# Minibinder design against a Microbacterium DUF402 domain-containing protein

The target is a DUF402 domain-containing protein from Microbacterium.

Target sequence: MTSRPAPGTRLVFRWRKWDGSPHWEQDCVYLGSDSWGDWFGQQIGWRSVRPGREFVCREPNVTLVPASGDWAFTHNAAPHPVAVYIDLAWDAGWDDDGNPVGIDMDLDVVRRTDERGTWIDDRDEWDEH

Starting binder sequence: MPEEIEEQISEYLDELRYLEKGDNEDNYEERIEILEAIAEALDEVLPPTKEIIERRLEALKEF

Predicted structure:
Amino acid sequence: MTSRPAPGTRLVFRWRKWDGSPHWEQDCVYLGSDSWGDWFGQQIGWRSVRPGREFVCREPNVTLVPASGDWAFTHNAAPHPVAVYIDLAWDAGWDDDGNPVGIDMDLDVVRRTDERGTWIDDRDEWDEH
Amino acid sequence: MPEEIEEQISEYLDELRYLEKGDNEDNYEERIEILEAIAEALDEVLPPTKEIIERRLEALKEF
């Protein structure tokens, strides 16, 4: 593990599937660390890309990766309909070259911003027959 | 991060992943109980971290 980059460093957070194949690769900026873990951000217009798909941020977001690397926590700025998005991860952290990486375990926990309050929505993963 | 909360969320997510391999009808209520436990843990995390999140979002405007 190398030392962390300076806050403000532009990075690509590279997610992989369990079999090692490419998953989301997110243009981000390193915001620094604290007792909660490492923080990354995406500004409006920044991209997240995976094979065959591209998403462009309509709202800013920040992502926390705890020291355990077992999950990632994303908070989206208003008026994004999903306030909090949690991904189950495996060994999320820094590779030997100082790049942020992790394995996406295909389990999502979602908290929405609408008046229905907070709820966890992972039905896409559980309702596939 | 309070280490108890981090570990608690990690354990719940691991259990949920384990349950995803089961038949949905057989463990649906158990999966719902785990999701509710995660929601409760998030409520403990989110209120203490709100100021930090706001500061990080504000810092992001520099980029």

Every structure and every effect on binding described here is a computational prediction, not a measurement.

## V45I

Binder Val45, in helix 2, rests against target Trp36. Changing it to isoleucine is predicted to improve binding. Ile45 keeps that contact and also reaches target Trp71 and Phe73, so the added carbon probably fills space among these aromatic rings, although other contacts shift too. V45I is carried forward.

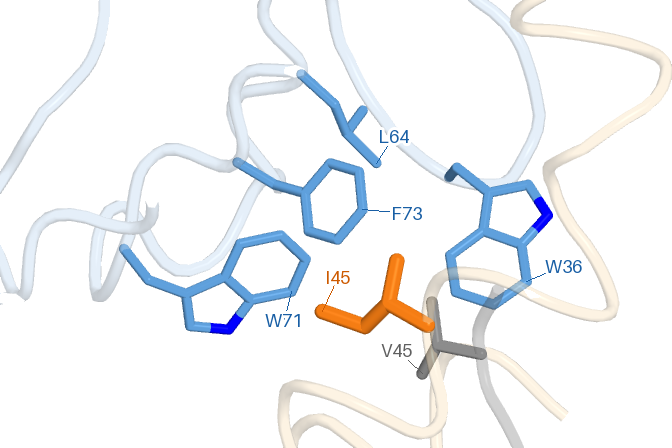
V45I with target Trp36, Leu64, Trp71 and Phe73, showing the old side chain in gray, the new one in orange and the target residues in blue. Each close-up shows one of several predicted models, with close polar atoms joined by dashes; the description keeps to bonds found in a majority of the models.

## M1Y/I38Y

Tyrosines replace binder Met1, which has no steady target contact, and Ile38 in helix 2, which touches target Leu88. The variant comes out far behind the best design so far in the prediction. It cannot be placed reliably on the target, so no contacts explain the result or show which mutation is responsible.

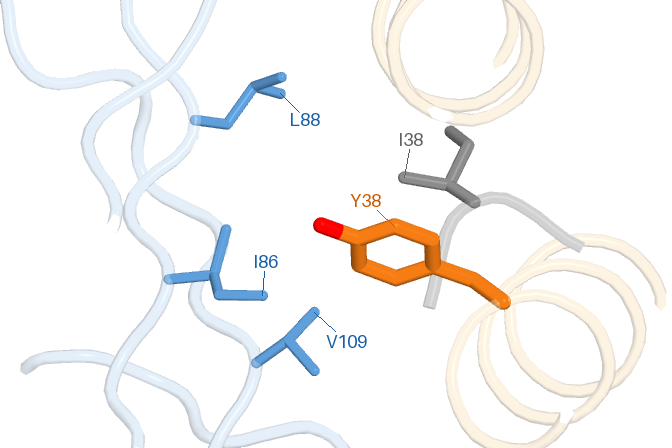
I38Y with target Ile86, Leu88 and Val109.

## I9L/P48A

Binder Ile9 in helix 1 lies against target Trp71, and binder Pro48 in helix 2 against target Trp36. With leucine and alanine in their places, the variant is predicted to bind more tightly.

Both positions keep their partners, but the binder shifts: its Glu6 gains a hydrogen bond to target Ser68, and its Ser10 one to target Trp71. Leucine and alanine generally suit helices better than isoleucine and proline, which may help the binder settle. Neither mutation can be credited alone, and both are carried forward.

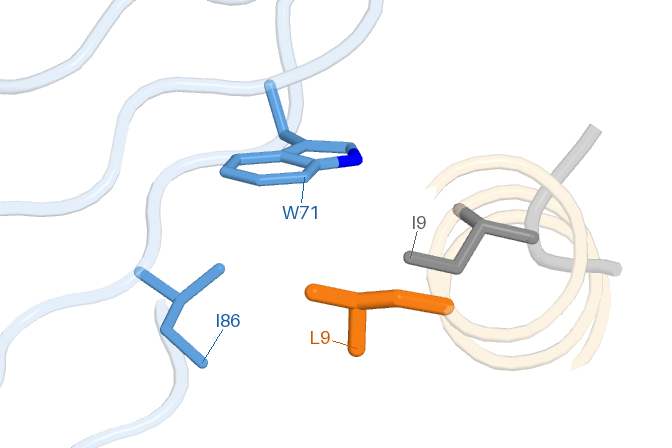
I9L with target Trp71 and Ile86.

## P2I/L9F

In binder helix 1, Pro2 contacts target Trp36 and Leu9 contacts target Trp71. Changing them to isoleucine and phenylalanine is predicted to impair binding severely. Ile2 touches both tryptophans, but Phe9 has no steady partner, and binder Leu13 loses target Ile86 and Leu107. The ring may be too bulky for helix 1 to sit as before, though P2I could also contribute.

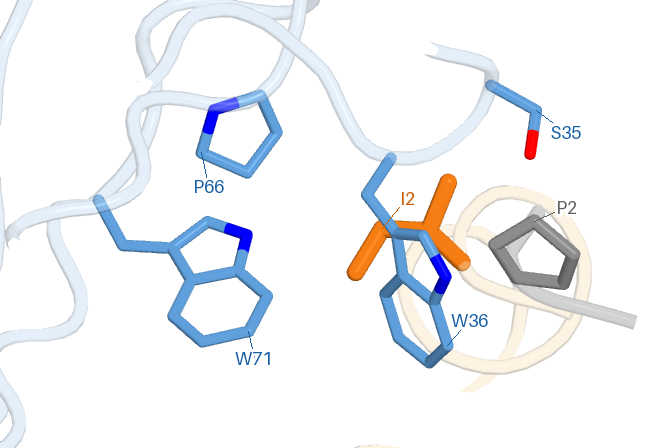
P2I with target Ser35, Trp36, Pro66 and Trp71.

## L46I/L60M

Two leucines in binder helix 2 change. Leu46 touches target Phe73 and Val84, while Leu60 lies against target Leu31, Gly41 and Gln42 and makes a backbone hydrogen bond to Gln43. The pair of mutations is computed to be strongly unfavorable.

Ile46 loses target Phe73, whereas Met60 extends its contacts to target Val29. Binder Glu6 and Ser10 also lose interactions with target Trp71. Side-chain shape probably matters at one or both sites, since both remain hydrophobic.

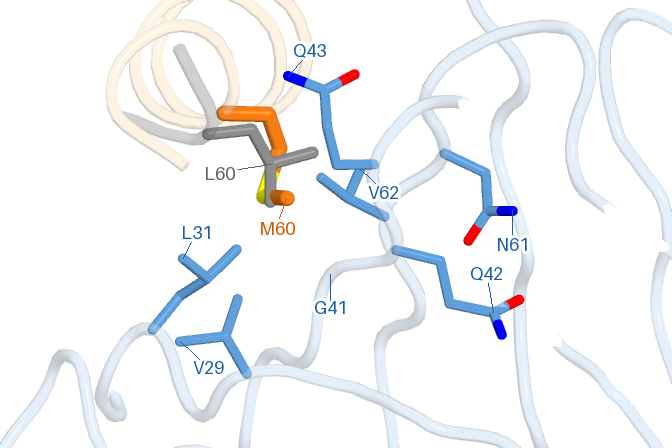
L60M with target Val29, Leu31, Gly41, Gln42, Gln43, Asn61 and Val62.

## L13I/R56I

Binder Leu13 in helix 1 sits among target Trp71, Ile86, Leu88 and Leu107. Binder Arg56 in helix 2 touches target Leu31, Trp39 and Val62, with a salt bridge to Asp34 and a hydrogen bond to the Leu31 backbone. With isoleucine at both positions, the variant is predicted to bind much more weakly.

Ile13 no longer reaches target Ile86 or Leu107, and Ile56 retains only Trp39 and Val62. Branching close to the backbone may fit the hydrophobic patch at position 13 poorly, but this variant does not separate the mutations.

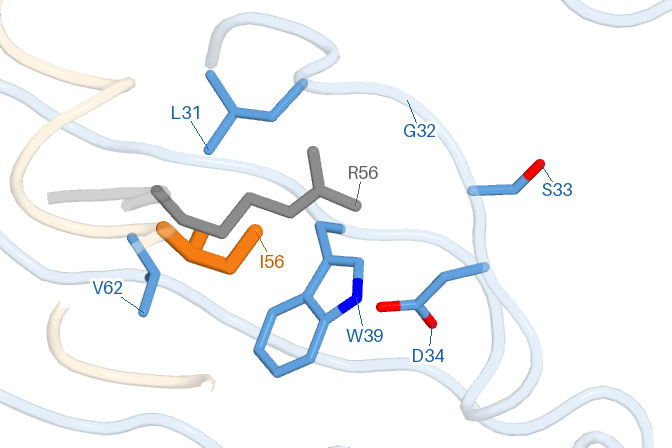
R56I with target Leu31, Gly32, Ser33, Asp34, Trp39 and Val62.

## L60F

Phenylalanine replaces binder Leu60, which contacts target Leu31, Gly41, Gln42 and Gln43. This mutation alone is predicted to impair binding greatly. No dependable bound structure emerges, so the new contacts are unknown. One possibility is that the site, close against the target backbone at Gly41, has no room for a rigid ring.

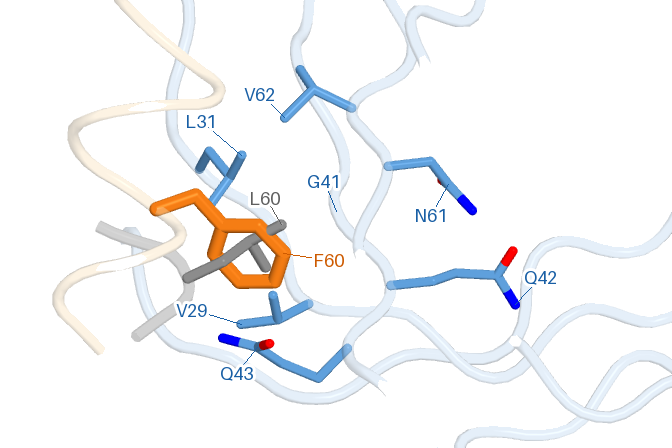
L60F with target Val29, Leu31, Gly41, Gln42, Gln43, Asn61 and Val62.

## A48V/L60K

Binder Ala48, beside target Trp36, becomes valine, and binder Leu60, against target Leu31, Gly41 and Gln42, becomes lysine. The prediction puts this variant far behind, and its placement on the target is uncertain. Burying a charge at position 60 could be costly, as could valine's weaker preference for a helix, but neither effect is isolated.

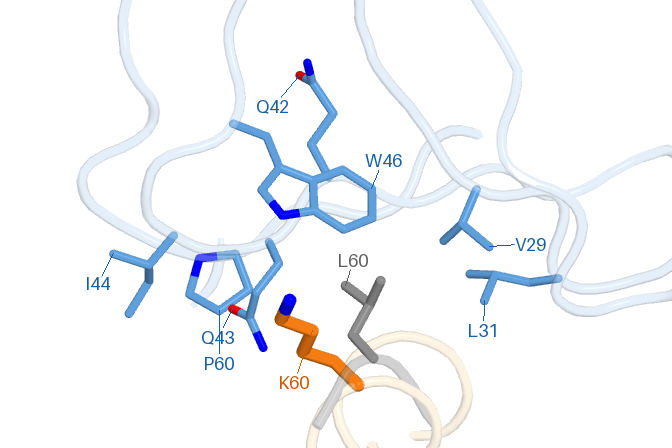
L60K, laid onto the earlier design's pose, with target Val29, Leu31, Gln42, Gln43, Ile44, Trp46 and Pro60.

## A39D

Binder Ala39 in helix 2 meets the target only through a backbone hydrogen bond to Arg111. Aspartate here is computed to be favorable. Asp39 keeps that bond and adds a salt bridge with target Arg111 and a hydrogen bond to target Thr118. Nearby, binder Leu46 gains contact with Arg111, and binder Ile32 with target Trp119.

The likely benefit is a carboxylate placed where the target offers both a positive charge and a hydroxyl group. A39D joins V45I and I9L/P48A in the best design so far.

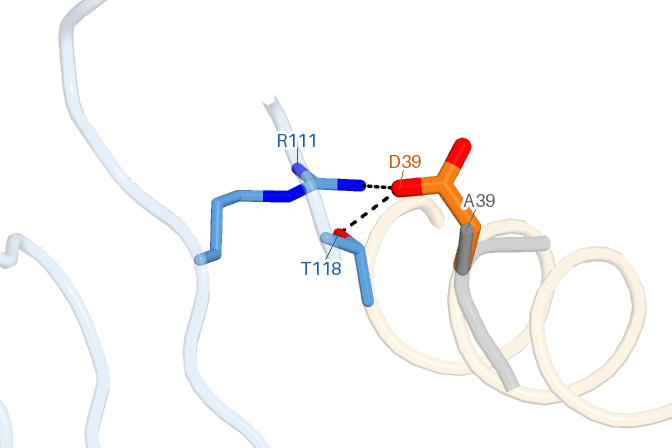
A39D with target Arg111 and Thr118.

## L46S

Binder Leu46, now touching target Phe73, Val84 and Arg111, becomes serine. The variant is predicted to bind more weakly. Ser46 only grazes Arg111 and loses the hydrophobic partners, which suggests that a small polar side chain leaves this patch poorly covered.

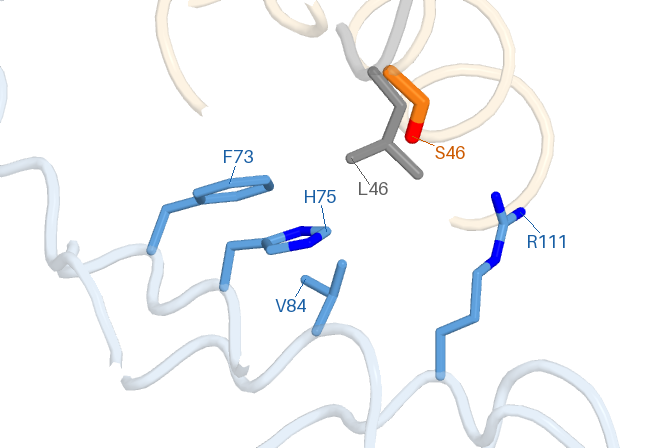
L46S with target Phe73, His75, Val84 and Arg111.

## D26G/T49S

Binder Asp26 is in a loop with no steady target contact, and binder Thr49 in helix 2 touches target Trp36. Glycine and serine at these positions leave predicted binding about the same. Gly26 stays off the interface and Ser49 still meets Trp36, so the threonine methyl group appears dispensable. Neither mutation is kept.

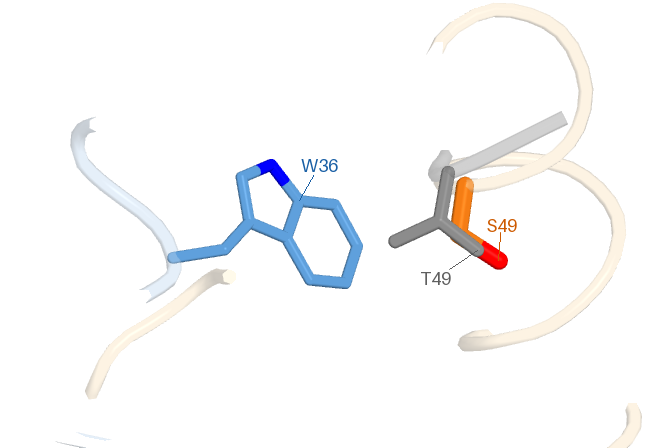
T49S with target Trp36.

## E3K

This mutation reverses the charge of binder Glu3, a helix 1 residue without a lasting target contact. It comes out level in the prediction and is not adopted. Lys3 also finds no partner, probably explaining why the charge matters so little.

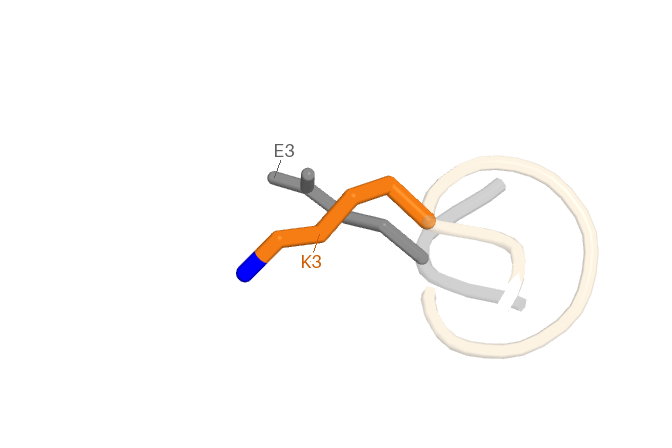
E3K, with no target residue near enough to be drawn.

## I52F

Binder Ile52 in helix 2 leans on target Trp39. Replacing it with phenylalanine is predicted to impair binding. Phe52 adds contacts with target Asp34 and Trp36, but binder Ile53 loses target Val62 and binder Leu57 loses target Ala77. The larger ring may make its own contacts at the expense of the neighboring stretch of helix.

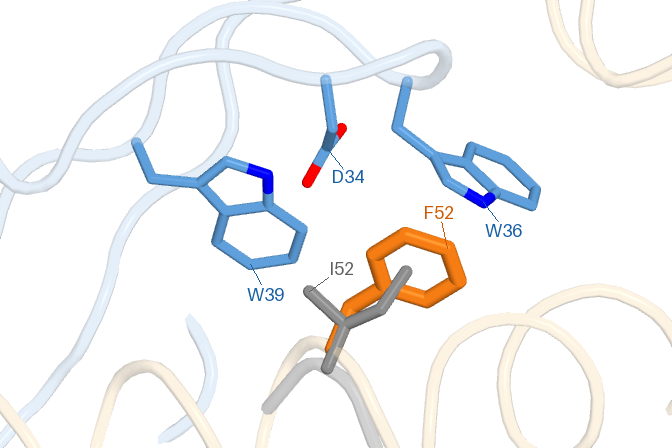
I52F with target Asp34, Trp36 and Trp39.

## L46M

Methionine takes the place of binder Leu46 against target Phe73, Val84 and Arg111. The change is computed to be roughly neutral and is not carried forward. Met46 retains Val84 and Arg111 but not Phe73. Together with the serine result, this suggests that a hydrophobic chain long enough to span Val84 and Arg111 is sufficient.

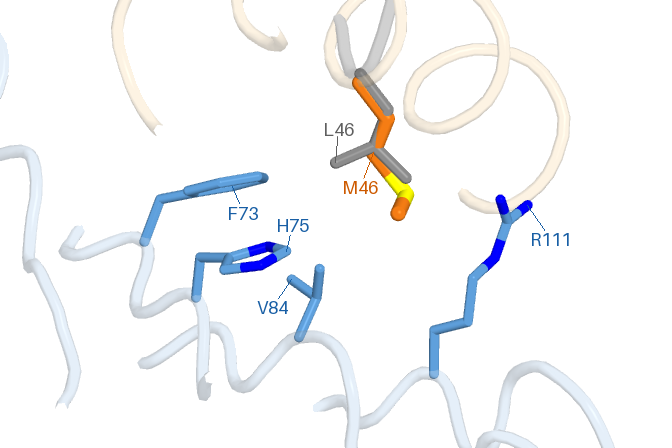
L46M with target Phe73, His75, Val84 and Arg111.

## L13V/F63W

Binder Leu13 contacts target Trp71, Ile86, Leu88 and Leu107, and the binder's last residue, Phe63, contacts target Gly8, Val29 and Trp46. With valine and tryptophan substituted, the variant comes out far behind in the prediction.

Val13 loses target Ile86 and Leu107, just as Ile13 did, while Trp63 trades target Trp46 for Leu31. The repeated loss suggests that leucine's reach matters at position 13, although both variants carry a second mutation.

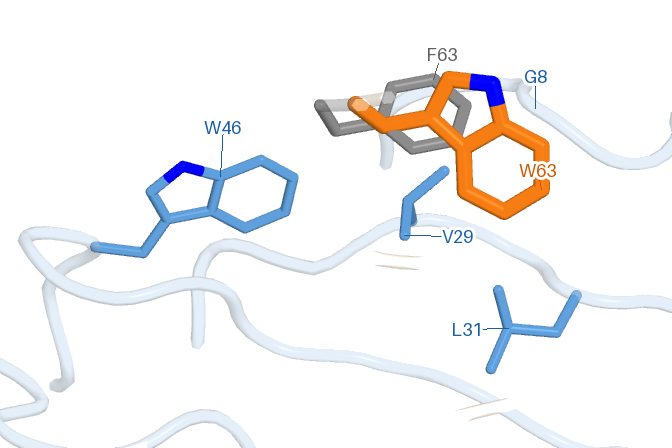
F63W with target Gly8, Val29, Leu31 and Trp46.

## I53P

Binder Ile53 lies within helix 2, against target Trp39, Val62 and His75. Proline here is computed to be highly unfavorable. Pro53 keeps Trp39 and His75 but loses Val62, and contacts change as far away as binder helix 1. Proline cannot donate a backbone hydrogen bond, so it probably distorts the helix that carries much of the interface.

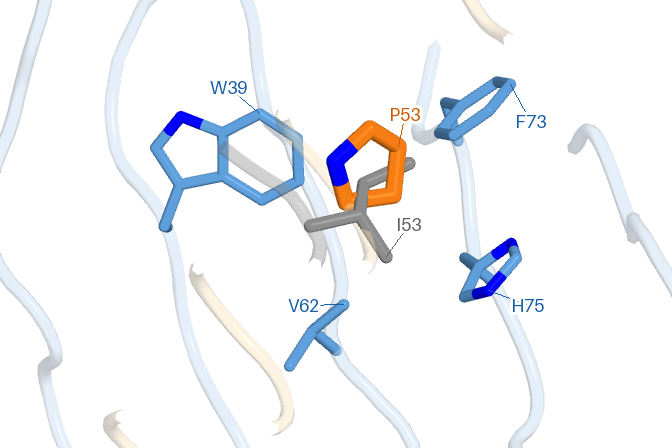
I53P with target Trp39, Val62, Phe73 and His75.

## R56G

Glycine removes the side chain of binder Arg56, which pairs with target Asp34, hydrogen bonds to the Leu31 backbone and lies against Leu31, Trp39 and Val62. Predicted binding is essentially unchanged, and the mutation is not kept.

Gly56 merely brushes target Leu31 and Val62, so the contacts do not readily explain this tolerance. The arginine's polar bonds may only just repay the cost of shedding water. By inference, losing them is unlikely to account for the L13I/R56I result.

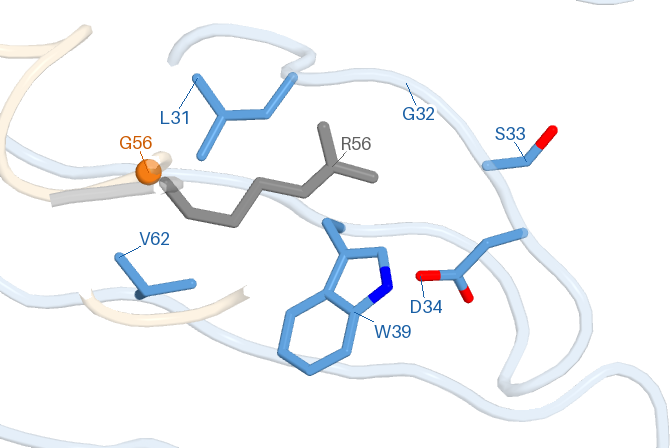
R56G with target Leu31, Gly32, Ser33, Asp34, Trp39 and Val62.

## Final design: I9L/A39D/V45I/P48A

The best design overall is the one reached with A39D. It is predicted to bind much more tightly than the starting design, and its interface is modelled with confidence.

Final binder sequence: MPEEIEEQLSEYLDELRYLEKGDNEDNYEERIEILEAIDEALDEILPATKEIIERRLEALKEF

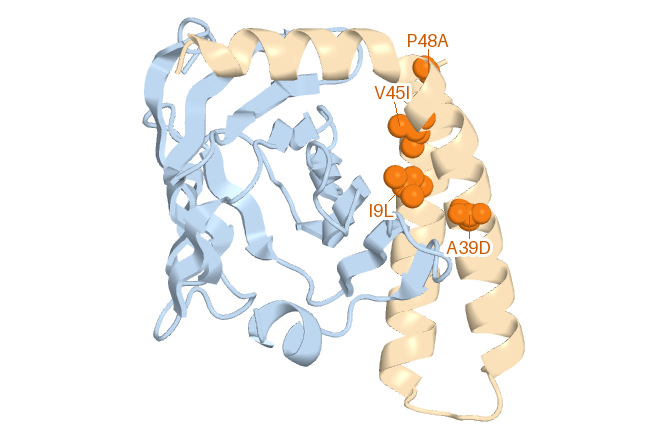
The final complex, with the target in pale blue, the binder in pale orange and the side chains that differ from the start as orange spheres.

## What this target wants from a binder

The predictions favor helices that lay aliphatic side chains along the target's aromatic and hydrophobic surface. On binder helix 1, that means Leu9 against target Trp71, and Leu13 reaching target Ile86, Leu88 and Leu107. On helix 2, isoleucine is preferred to valine at position 45, beside target Trp36 and Phe73, and position 46 takes leucine or methionine against target Val84. Binder Ala48 is favored in combination with Leu9. Farther along, binder Ile52 and Ile53 cover target Trp39, and binder Leu60 fits against target Gly41 and Gln42.

The best-supported polar feature is aspartate at binder position 39, paired with target Arg111 and Thr118. Binder Glu6, Ser10 and Asp43 also make polar contacts in the model, but they are not varied. The salt bridge from binder Arg56 appears dispensable, and binder positions 3, 26 and 49 tolerate the changes tried.

The predictions disfavor phenylalanine at binder positions 52 and 60, serine at 46 and proline at 53. Every replacement of Leu9, Leu13 or Leu60 comes out far behind, although only L60F is tested alone. The favored approach is to keep those leucines, preserve the helices and match each side chain to the space available, since a larger residue can touch more of the target and still be predicted to bind more weakly.